Mutating a Minibinder Against a NadR/Ttd14 AAA Domain

The target was a NadR/Ttd14 AAA domain-containing protein from Candidatus Yanofskybacteria.

Target sequence: MSEPLQKKTVEAQIDALKKYLRYDIRYSLPRPFIIEFTGPPSSGKTTVVKEIDDYLRPLGLAKIYPPNEAPREIRHIARLEPDYNMRTALYTLSQLLDEAHSARIDMLLIDRGPFDAYCWPEYWLNKGKITLSEKENLQSYYTNRQFISKVDICYFLVCEAETALQRELRVAIDDSPRETTNLESMKRLERIWRNAQVQVSTLHPNVRLIDTTNMTEVQMIKIIAADLLNTLEQKTKKGL

Starting minibinder sequence: MSRRDAALDDPAGFREVLAEAAEDGSLEARIELLEFVLRYHRRRLARTTDPERRRRHREAIRDFQAELARLRR

Co-folded model of the target and the binder:
């Protein structure tokens, strides 16, 4: 009973967002409005990005960068190497620069952008694969004003490691375990993303933390849709 | 004054009226919605001094006038 009512409420919020975008926002704010989603594995990010995209795509030119093409394009670099992460980050940052100048896109959804790129050097430092100086250089580059000023909102989706592991094991029944499929790695990743969100919040006014530990998919989408509507409203008021 | 008239000066109120308008897909309801949206952008244009915002409201008026004309054919 509560699940069908929650889905109906979320659909109503998304419908309101779609109308607001169509009839007001595309004429009230600089286009595109750019949203980044970041989070460690099994934080609920993929589900949220897919659902938001499915609802917004009929409005027009919401575009998601295709992260699935990165593994196909860089099969020659091992996925456990810092170079794989750096190559993927550079690709996404290049696309961000191009698409931020597109007048044809109303809303751009980024699955792992500059804020996500900021998080991974800490993981590689902890694994002994890079030095502290190298981590700091990468993090400073990824959070350069030229990249992060283009992102209007960034959502950090995090989940307590134990819950994330259970979510990952449920999925892994159909697939091979990933390198991060263990409690130690998931605790490390959770800590890294939680710390990173605090750190980058000093650099950007719209970096949100969404703890998904005790949330259903419906609740995650409801919270994000409400925050998007509120943020869009506040940005339109500032132009008066 | 009516709720819709008050919403012309209040973007949050305008959003609330838009959210409630979606359930009727009749031609008459669609025309009424577009006429309301046009009044909103004309009101905002009259009250906005920033040149870029003014340009965008003029663009909205042009686009929705064209859409309204298509519906009335």
């Amino acid at each position: 009973m509560s699940e069908p009512l929650q889905k109906k409420t979320v659909e109503a919020q998304i419908d309101a967002l779609k109308k607001y975008l169509r009839y007001d926002i595309r004429y009230s704010l600089p286009r595109p409005f750019i949203i980044e989603f970041t989070g460690p594995p099994s934080s609920g990010k993929t589900t949220v990005v897919k659902e938001i995209d499915d609802y917004l795509r009929p409005l027009g030119l919401a575009k998601i960068y295709p992260p699935n093409e990165a593994p196909r394009e860089i099969r020659h670099i091992a996925r456990l190497e810092p170079d794989y992460n750096m190559r993927t980050a550079l690709y996404t940052l290049s696309q961000l620069l191009d698409e931020a100048h597109s007048a044809r896109i109303d809303m751009l959804l980024i699955d792992r952008g500059p804020f996500d790129a900021y998080c991974w050097p800490e993981y590689w430092l902890n694994k002994g694969k890079i030095t502290l100086s190298e981590k700091e250089n990468l993090q400073s580059y990824y959070t350069n004003r030229q990249f992060i000023s283009k992102v209007d909102i960034c959502y950090f989706l995090v989940c307590e490691a134990e819950t994330a592991l259970q979510r990952e094991l449920r999925v892994a029944i159909d697939d091979s375990p990933r390198e991060t499929t263990n409690l130690e790695s998931m605790k490390r990743l959770e800590r890294i993303w939680r710390n990173a969100q605090v750190q980058v919040s000093t650099l950007h006014p719209n970096v949100r933390l969404i703890d998904t530990t005790n949330m259903t998919e419906v609740q995650m989408i409801k919270i994000i849709a409400a925050d998007l509507l509120n943020t869009l409203e506040q940005k339109t008021k500032k132009g008066l | 004054m009516s709720r819709r008239d008050a919403a012309l000066d209040d973007p949050a109120g305008f959003r609330e009226v838009l959210a409630e308008a979606a359930e009727d897909g009749s031609l008459e309801a669609r025309i009424e919605l577009l006429e309301f949206v046009l009044r909103y952008h004309r009101r905002r244009l009259a009250r906005t001094t920033d040149p870029e915002r003014r340009r965008r409201h003029r663009e909205a008026i042009r686009d929705f006038q064209a859409e309204l004309a298509r519906l009335r054919r």

All structures and outcomes described here were computed, and no affinity was measured.

The first mutant changed R to T at binder position 56, and was predicted to fall far short of the starting design. In helix 4, R56 had rested against target Y27 and P30. With threonine, the complex could not be modelled reliably, perhaps because a short, branched side chain could not span that surface. The starting design remained the incumbent.

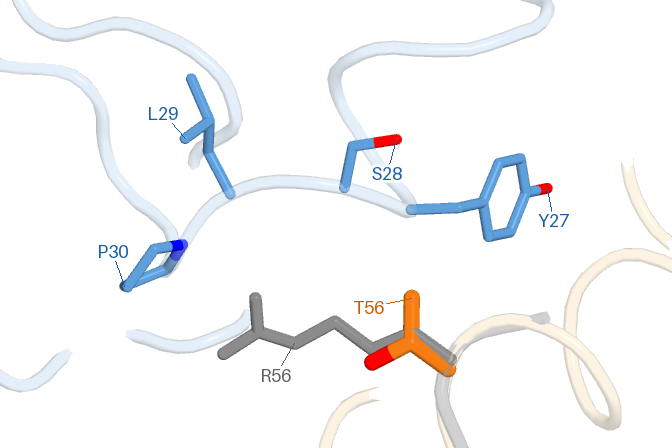
R to T at position 56, overlaid on the earlier pose near target Y27 and P30, with the old side chain gray, the new one orange and target residues blue. The close-ups each come from a single predicted structure, whose polar contacts are dashed; the text goes by what most predictions agree on, which may be fewer bonds.

With A to K at position 12, in helix 2, predicted engagement with the target held steady. Alanine had only grazed target E233, and lysine, despite its complementary charge, formed no lasting contact. Binder E23 gained a contact with target K19, but the mutation was not kept.

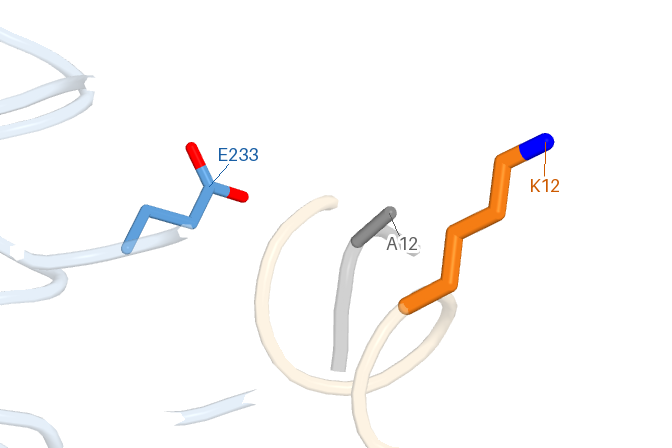
A to K at position 12, beside target E233.

The mutant with R to H at position 56 was predicted to bind far worse than the incumbent. The contacts with target Y27 and P30 gave way to an uncertain pose. Histidine is shorter than arginine and usually neutral, so length, charge or both may have mattered.

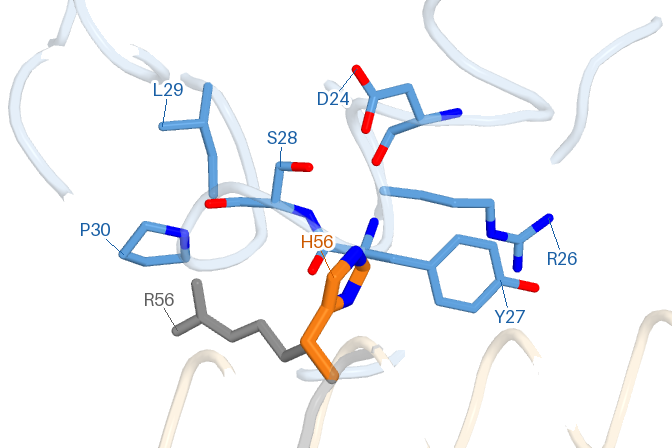
R to H at position 56, overlaid on the earlier pose near target Y27, L29 and P30.

Changing F to G at position 14 left the mutant far behind the incumbent in the predictions. The ring of F14, in helix 2, had lain against target D24, and no dependable complex emerged without it. Glycine both removes packing surface and tends to destabilize helices, and either effect could have contributed.

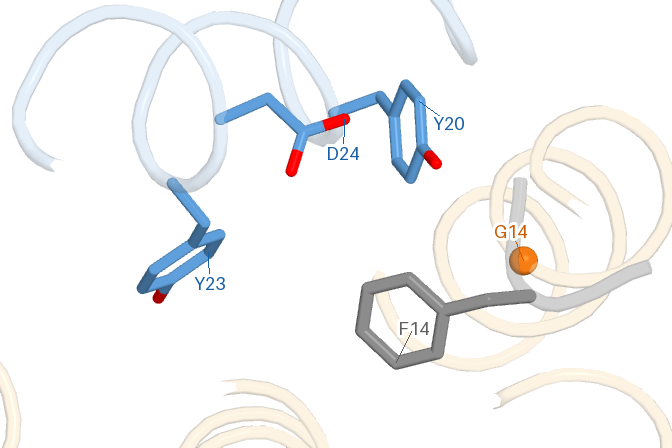
F to G at position 14, near target Y20, Y23 and D24.

With Y to V at position 40, in helix 3, predicted engagement intensified. Tyrosine had touched and hydrogen-bonded to target D24, whereas valine made no persistent target contact. Instead, binder R44, one helical turn away, gained a salt bridge to D24 and a hydrogen bond to target S28. Removing the ring plausibly let a charged partner reach the aspartate. This mutant became the incumbent.

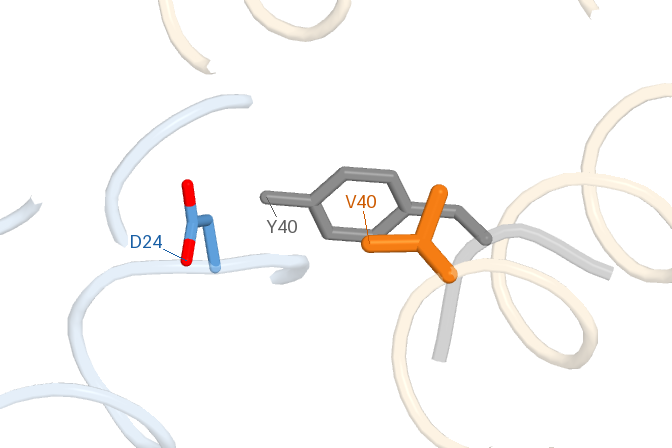
Y to V at position 40, beside target D24.

The next mutant combined M to R at position 1, A to E at position 12 and F to A at position 14. It was predicted to bind far worse, and its placement was unresolved. M1 had held no regular target contact, but E12 would bring a negative charge near target E233, and A14 lacked the ring that had met target D24. The separate effects could not be distinguished.

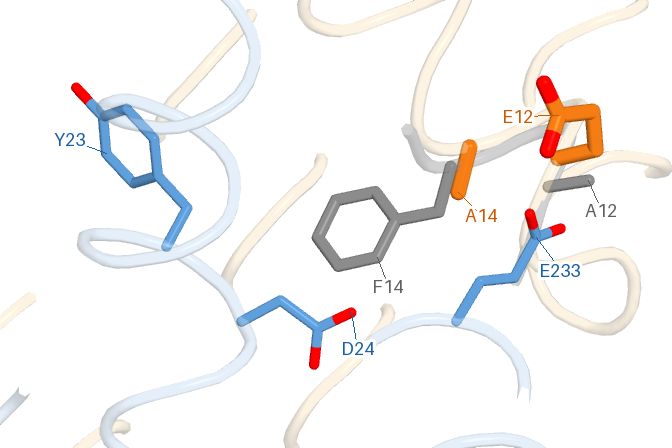
F to A at position 14 and A to E at position 12, overlaid on the earlier pose near target Y23, D24 and E233.

The mutant with A to L at position 60 was predicted to underperform the incumbent by a wide margin. A60, in helix 4, had sat against target Y27, and leucine yielded no trustworthy pose. The space beside that ring probably suited a methyl group better than a bulky, branched side chain.

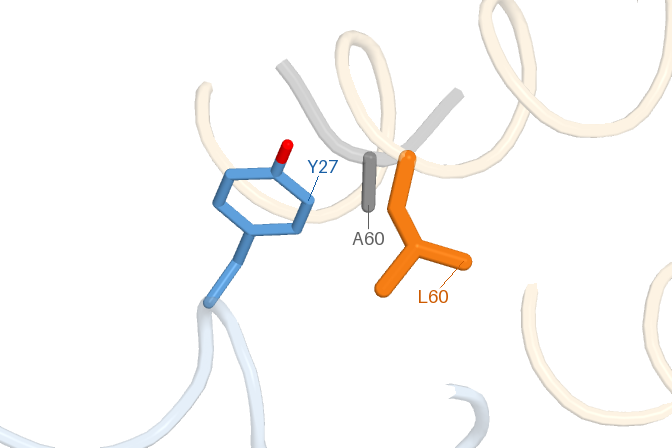
A to L at position 60, beside target Y27.

With A to Q at position 19, H to I at position 41 and A to I at position 60, predicted engagement faded sharply. Binder A19 had formed a backbone hydrogen bond with target K19, H41 had hydrogen-bonded to the backbone of target Y23, and both H41 and A60 had touched target Y27. No reliable complex remained. Isoleucine could not supply the side-chain bond of H41 and may have crowded position 60, though neither effect was isolated.

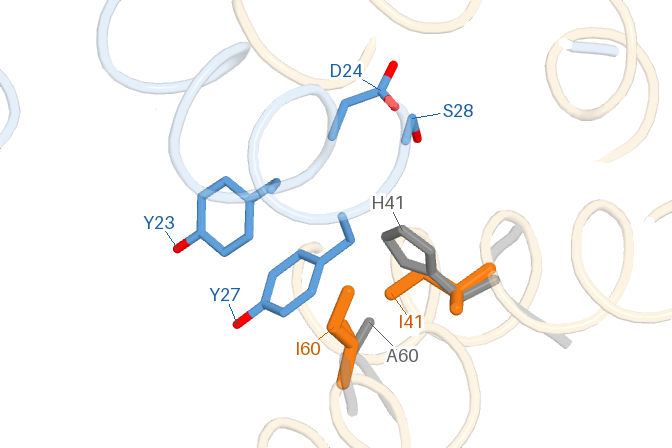
H to I at position 41 and A to I at position 60, overlaid on the earlier pose near target Y23 and Y27.

The mutant with A to R at position 12 was predicted to bind better. Where alanine had only brushed target E233, arginine lay against it and formed a salt bridge. Binder R15 also gained a hydrogen bond to target N230, while binder E23 gained a salt bridge to target R22 and a hydrogen bond to target Y23. Lysine had not helped in the earlier background, suggesting that hydrogen-bonding geometry mattered beyond charge alone. The incumbent now carried V40 and R12.

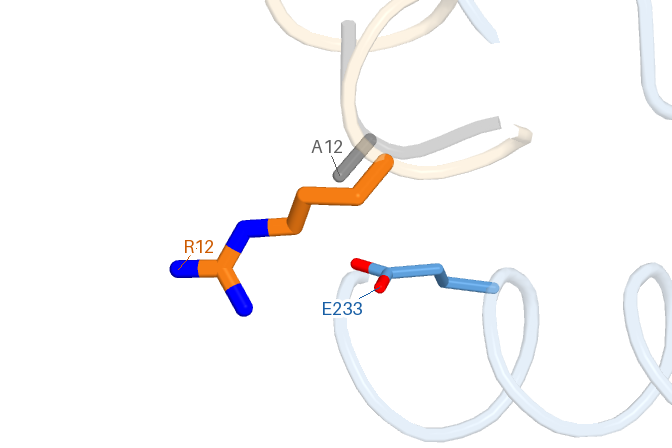
A to R at position 12, beside target E233.

Together, R to H at position 12, D to E at position 63 and E to Q at position 67 outperformed the incumbent in the predictions. H12 stayed against target E233, with a hydrogen bond replacing the salt bridge. In helix 4, E63 only skimmed target Y27, to which D63 had hydrogen-bonded, and Q67 gave up the salt bridge to target R22. Elsewhere, binder R15 gained packing against target E233 and binder L18 gained a backbone hydrogen bond with target K19, while binder P11 lost touch with target T236. These exchanges did not clearly explain the improvement, and no one mutation could be credited. All three joined V40 in the new incumbent.

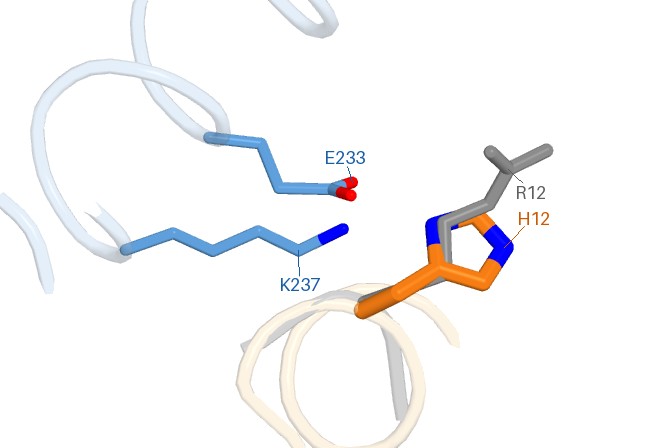
R to H at position 12, near target E233 and K237.

With R to A at position 15, E to D at position 23 and R to P at position 56, predicted engagement dropped steeply and the pose became uncertain. Binder R15 had covered target Y20 and L229 while bonding to N230 and E233. Binder E23, in a loop, had formed salt bridges with target K18 and R22, and binder R56 had lain across target Y27, L29 and P30. Alanine and aspartate reduced reach, and proline could have disrupted helix 4, so several causes were possible.

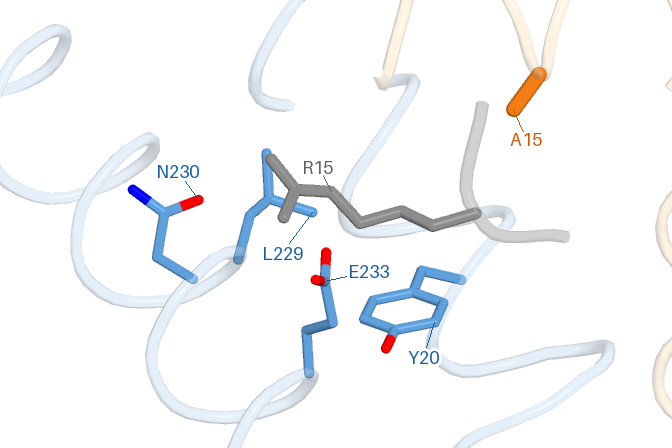
R to A at position 15, overlaid on the earlier pose near target Y20, L229, N230 and E233.

The mutant with H to Y at position 12, E to Q at position 23 and R to L at position 56 was predicted to bind far worse. It had no convincing placement. Tyrosine enlarged the residue bonded to target E233, glutamine removed the charge paired with target K18 and R22, and leucine shortened the side chain beside target P30. The earlier single mutants made position 56 a suspect without establishing it as the cause.

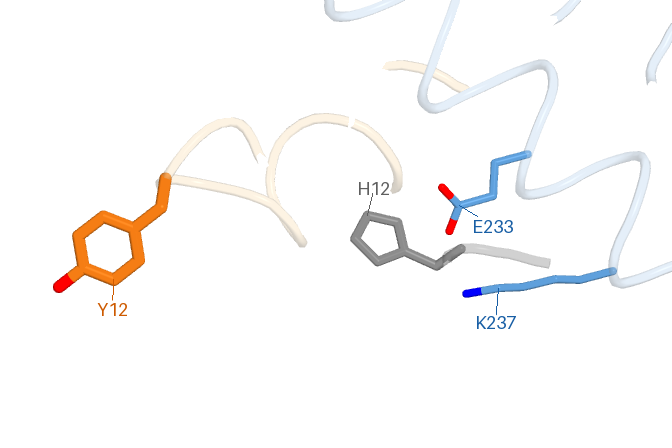
H to Y at position 12, overlaid on the earlier pose near target E233 and K237.

Changing A to M at position 60 was predicted to underperform the incumbent. Methionine still touched target Y27, but binder H41 and E59 lost their contacts with that ring, and binder R15 lost its packing against target E233. The flexible, unbranched side chain seemed easier to accommodate than leucine, though apparently at the expense of its neighbors. A60 was retained.

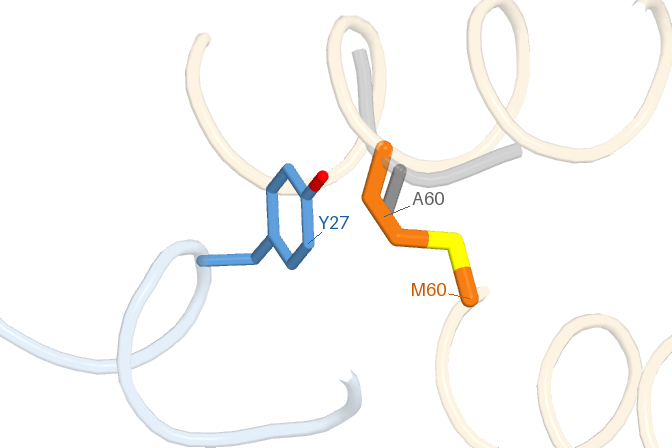
A to M at position 60, beside target Y27.

With L to D at position 33, in helix 3, predicted engagement fell away sharply and no dependable pose was found. L33 had made only marginal contact with target Y23, so that loss alone hardly explained the result. A charge at this hydrophobic position may have disturbed the binder's own helix packing.

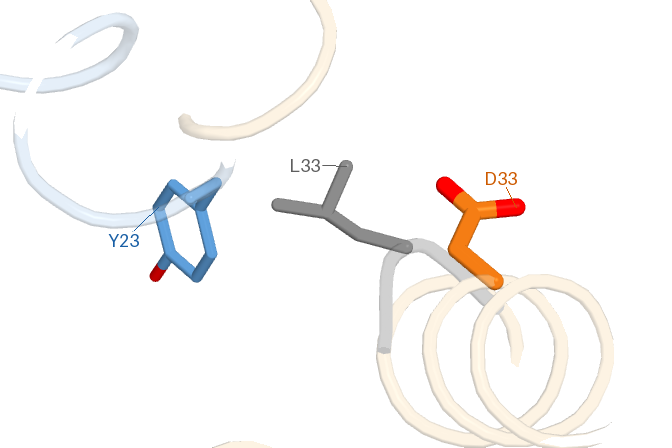
L to D at position 33, overlaid on the earlier pose near target Y23.

The mutant with L to F at position 18, A to S at position 21 and R to V at position 56 was predicted to bind far worse. Binder L18 had nestled against target Y20 and Y23, and both L18 and A21 had formed backbone hydrogen bonds with target K19. The new complex could not be placed with confidence. Phenylalanine may have crowded the tyrosines, but valine also removed the long reach of R56, so the cause remained open.

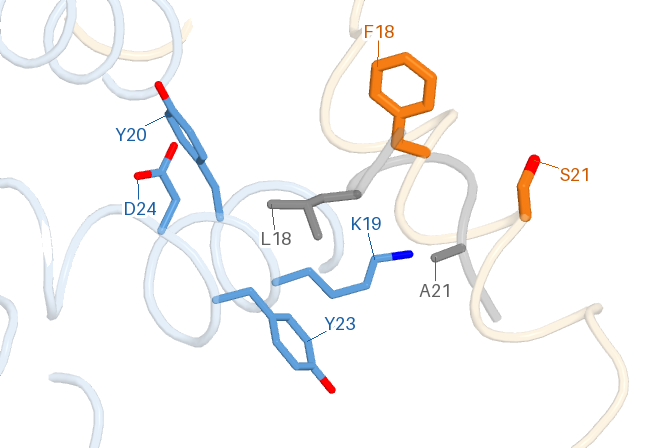
L to F at position 18 and A to S at position 21, overlaid on the earlier pose near target K19, Y20 and Y23.

The combination of H to A at position 12, H to Y at position 41 and E to A at position 59 trailed the incumbent badly in the predictions. Y41 kept the earlier contacts and added packing against target Y23 and a hydrogen bond to the backbone of target D24, while binder E63 settled against target Y27. However, A12 lost the hydrogen bond to target E233, A59 lost the salt bridge to target R31, and binder R15 let go of target L229 and N230. The losses apparently outweighed any local benefit, although Y41 was not tested alone.

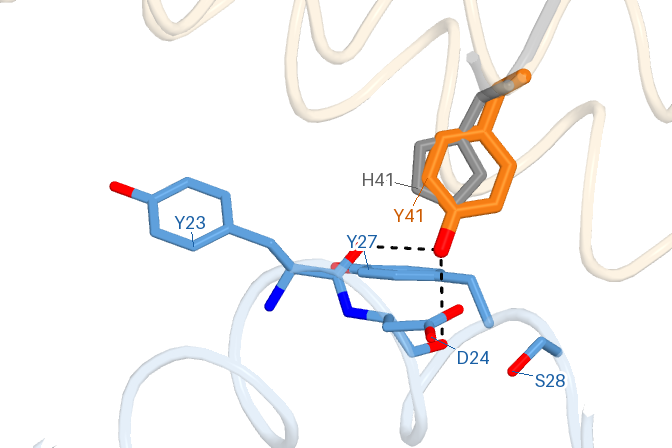
H to Y at position 41, near target Y23, D24 and Y27.

The best design overall therefore differed from the start by A to H at position 12, Y to V at position 40, D to E at position 63 and E to Q at position 67. It had a confidently modelled interface and was predicted to bind far better than the starting design.

Final sequence: MSRRDAALDDPHGFREVLAEAAEDGSLEARIELLEFVLRVHRRRLARTTDPERRRRHREAIREFQAQLARLRR

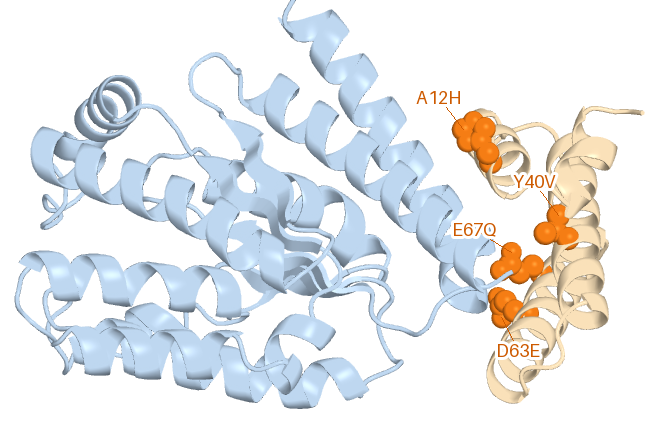
The final complex, with the target pale blue, the binder pale orange and side chains that differ from the start shown as orange spheres.

The predictions favored a binder that fitted closely around target Y20, Y23 and Y27, using L18, V37, H41, F64 and a small alanine at position 60. They particularly favored arginine at binder position 56, stretching across target Y27, L29 and P30. Target D24 was best served by binder F14 and R44, with valine rather than tyrosine at position 40. Around target E233, the preferred designs paired R15 with histidine or arginine at position 12, while binder E23 and E59 met the target's basic K18, R22 and R31. The predictions argued against shortening residue 56, removing the ring at 14, enlarging residue 60 or placing aspartate at 33.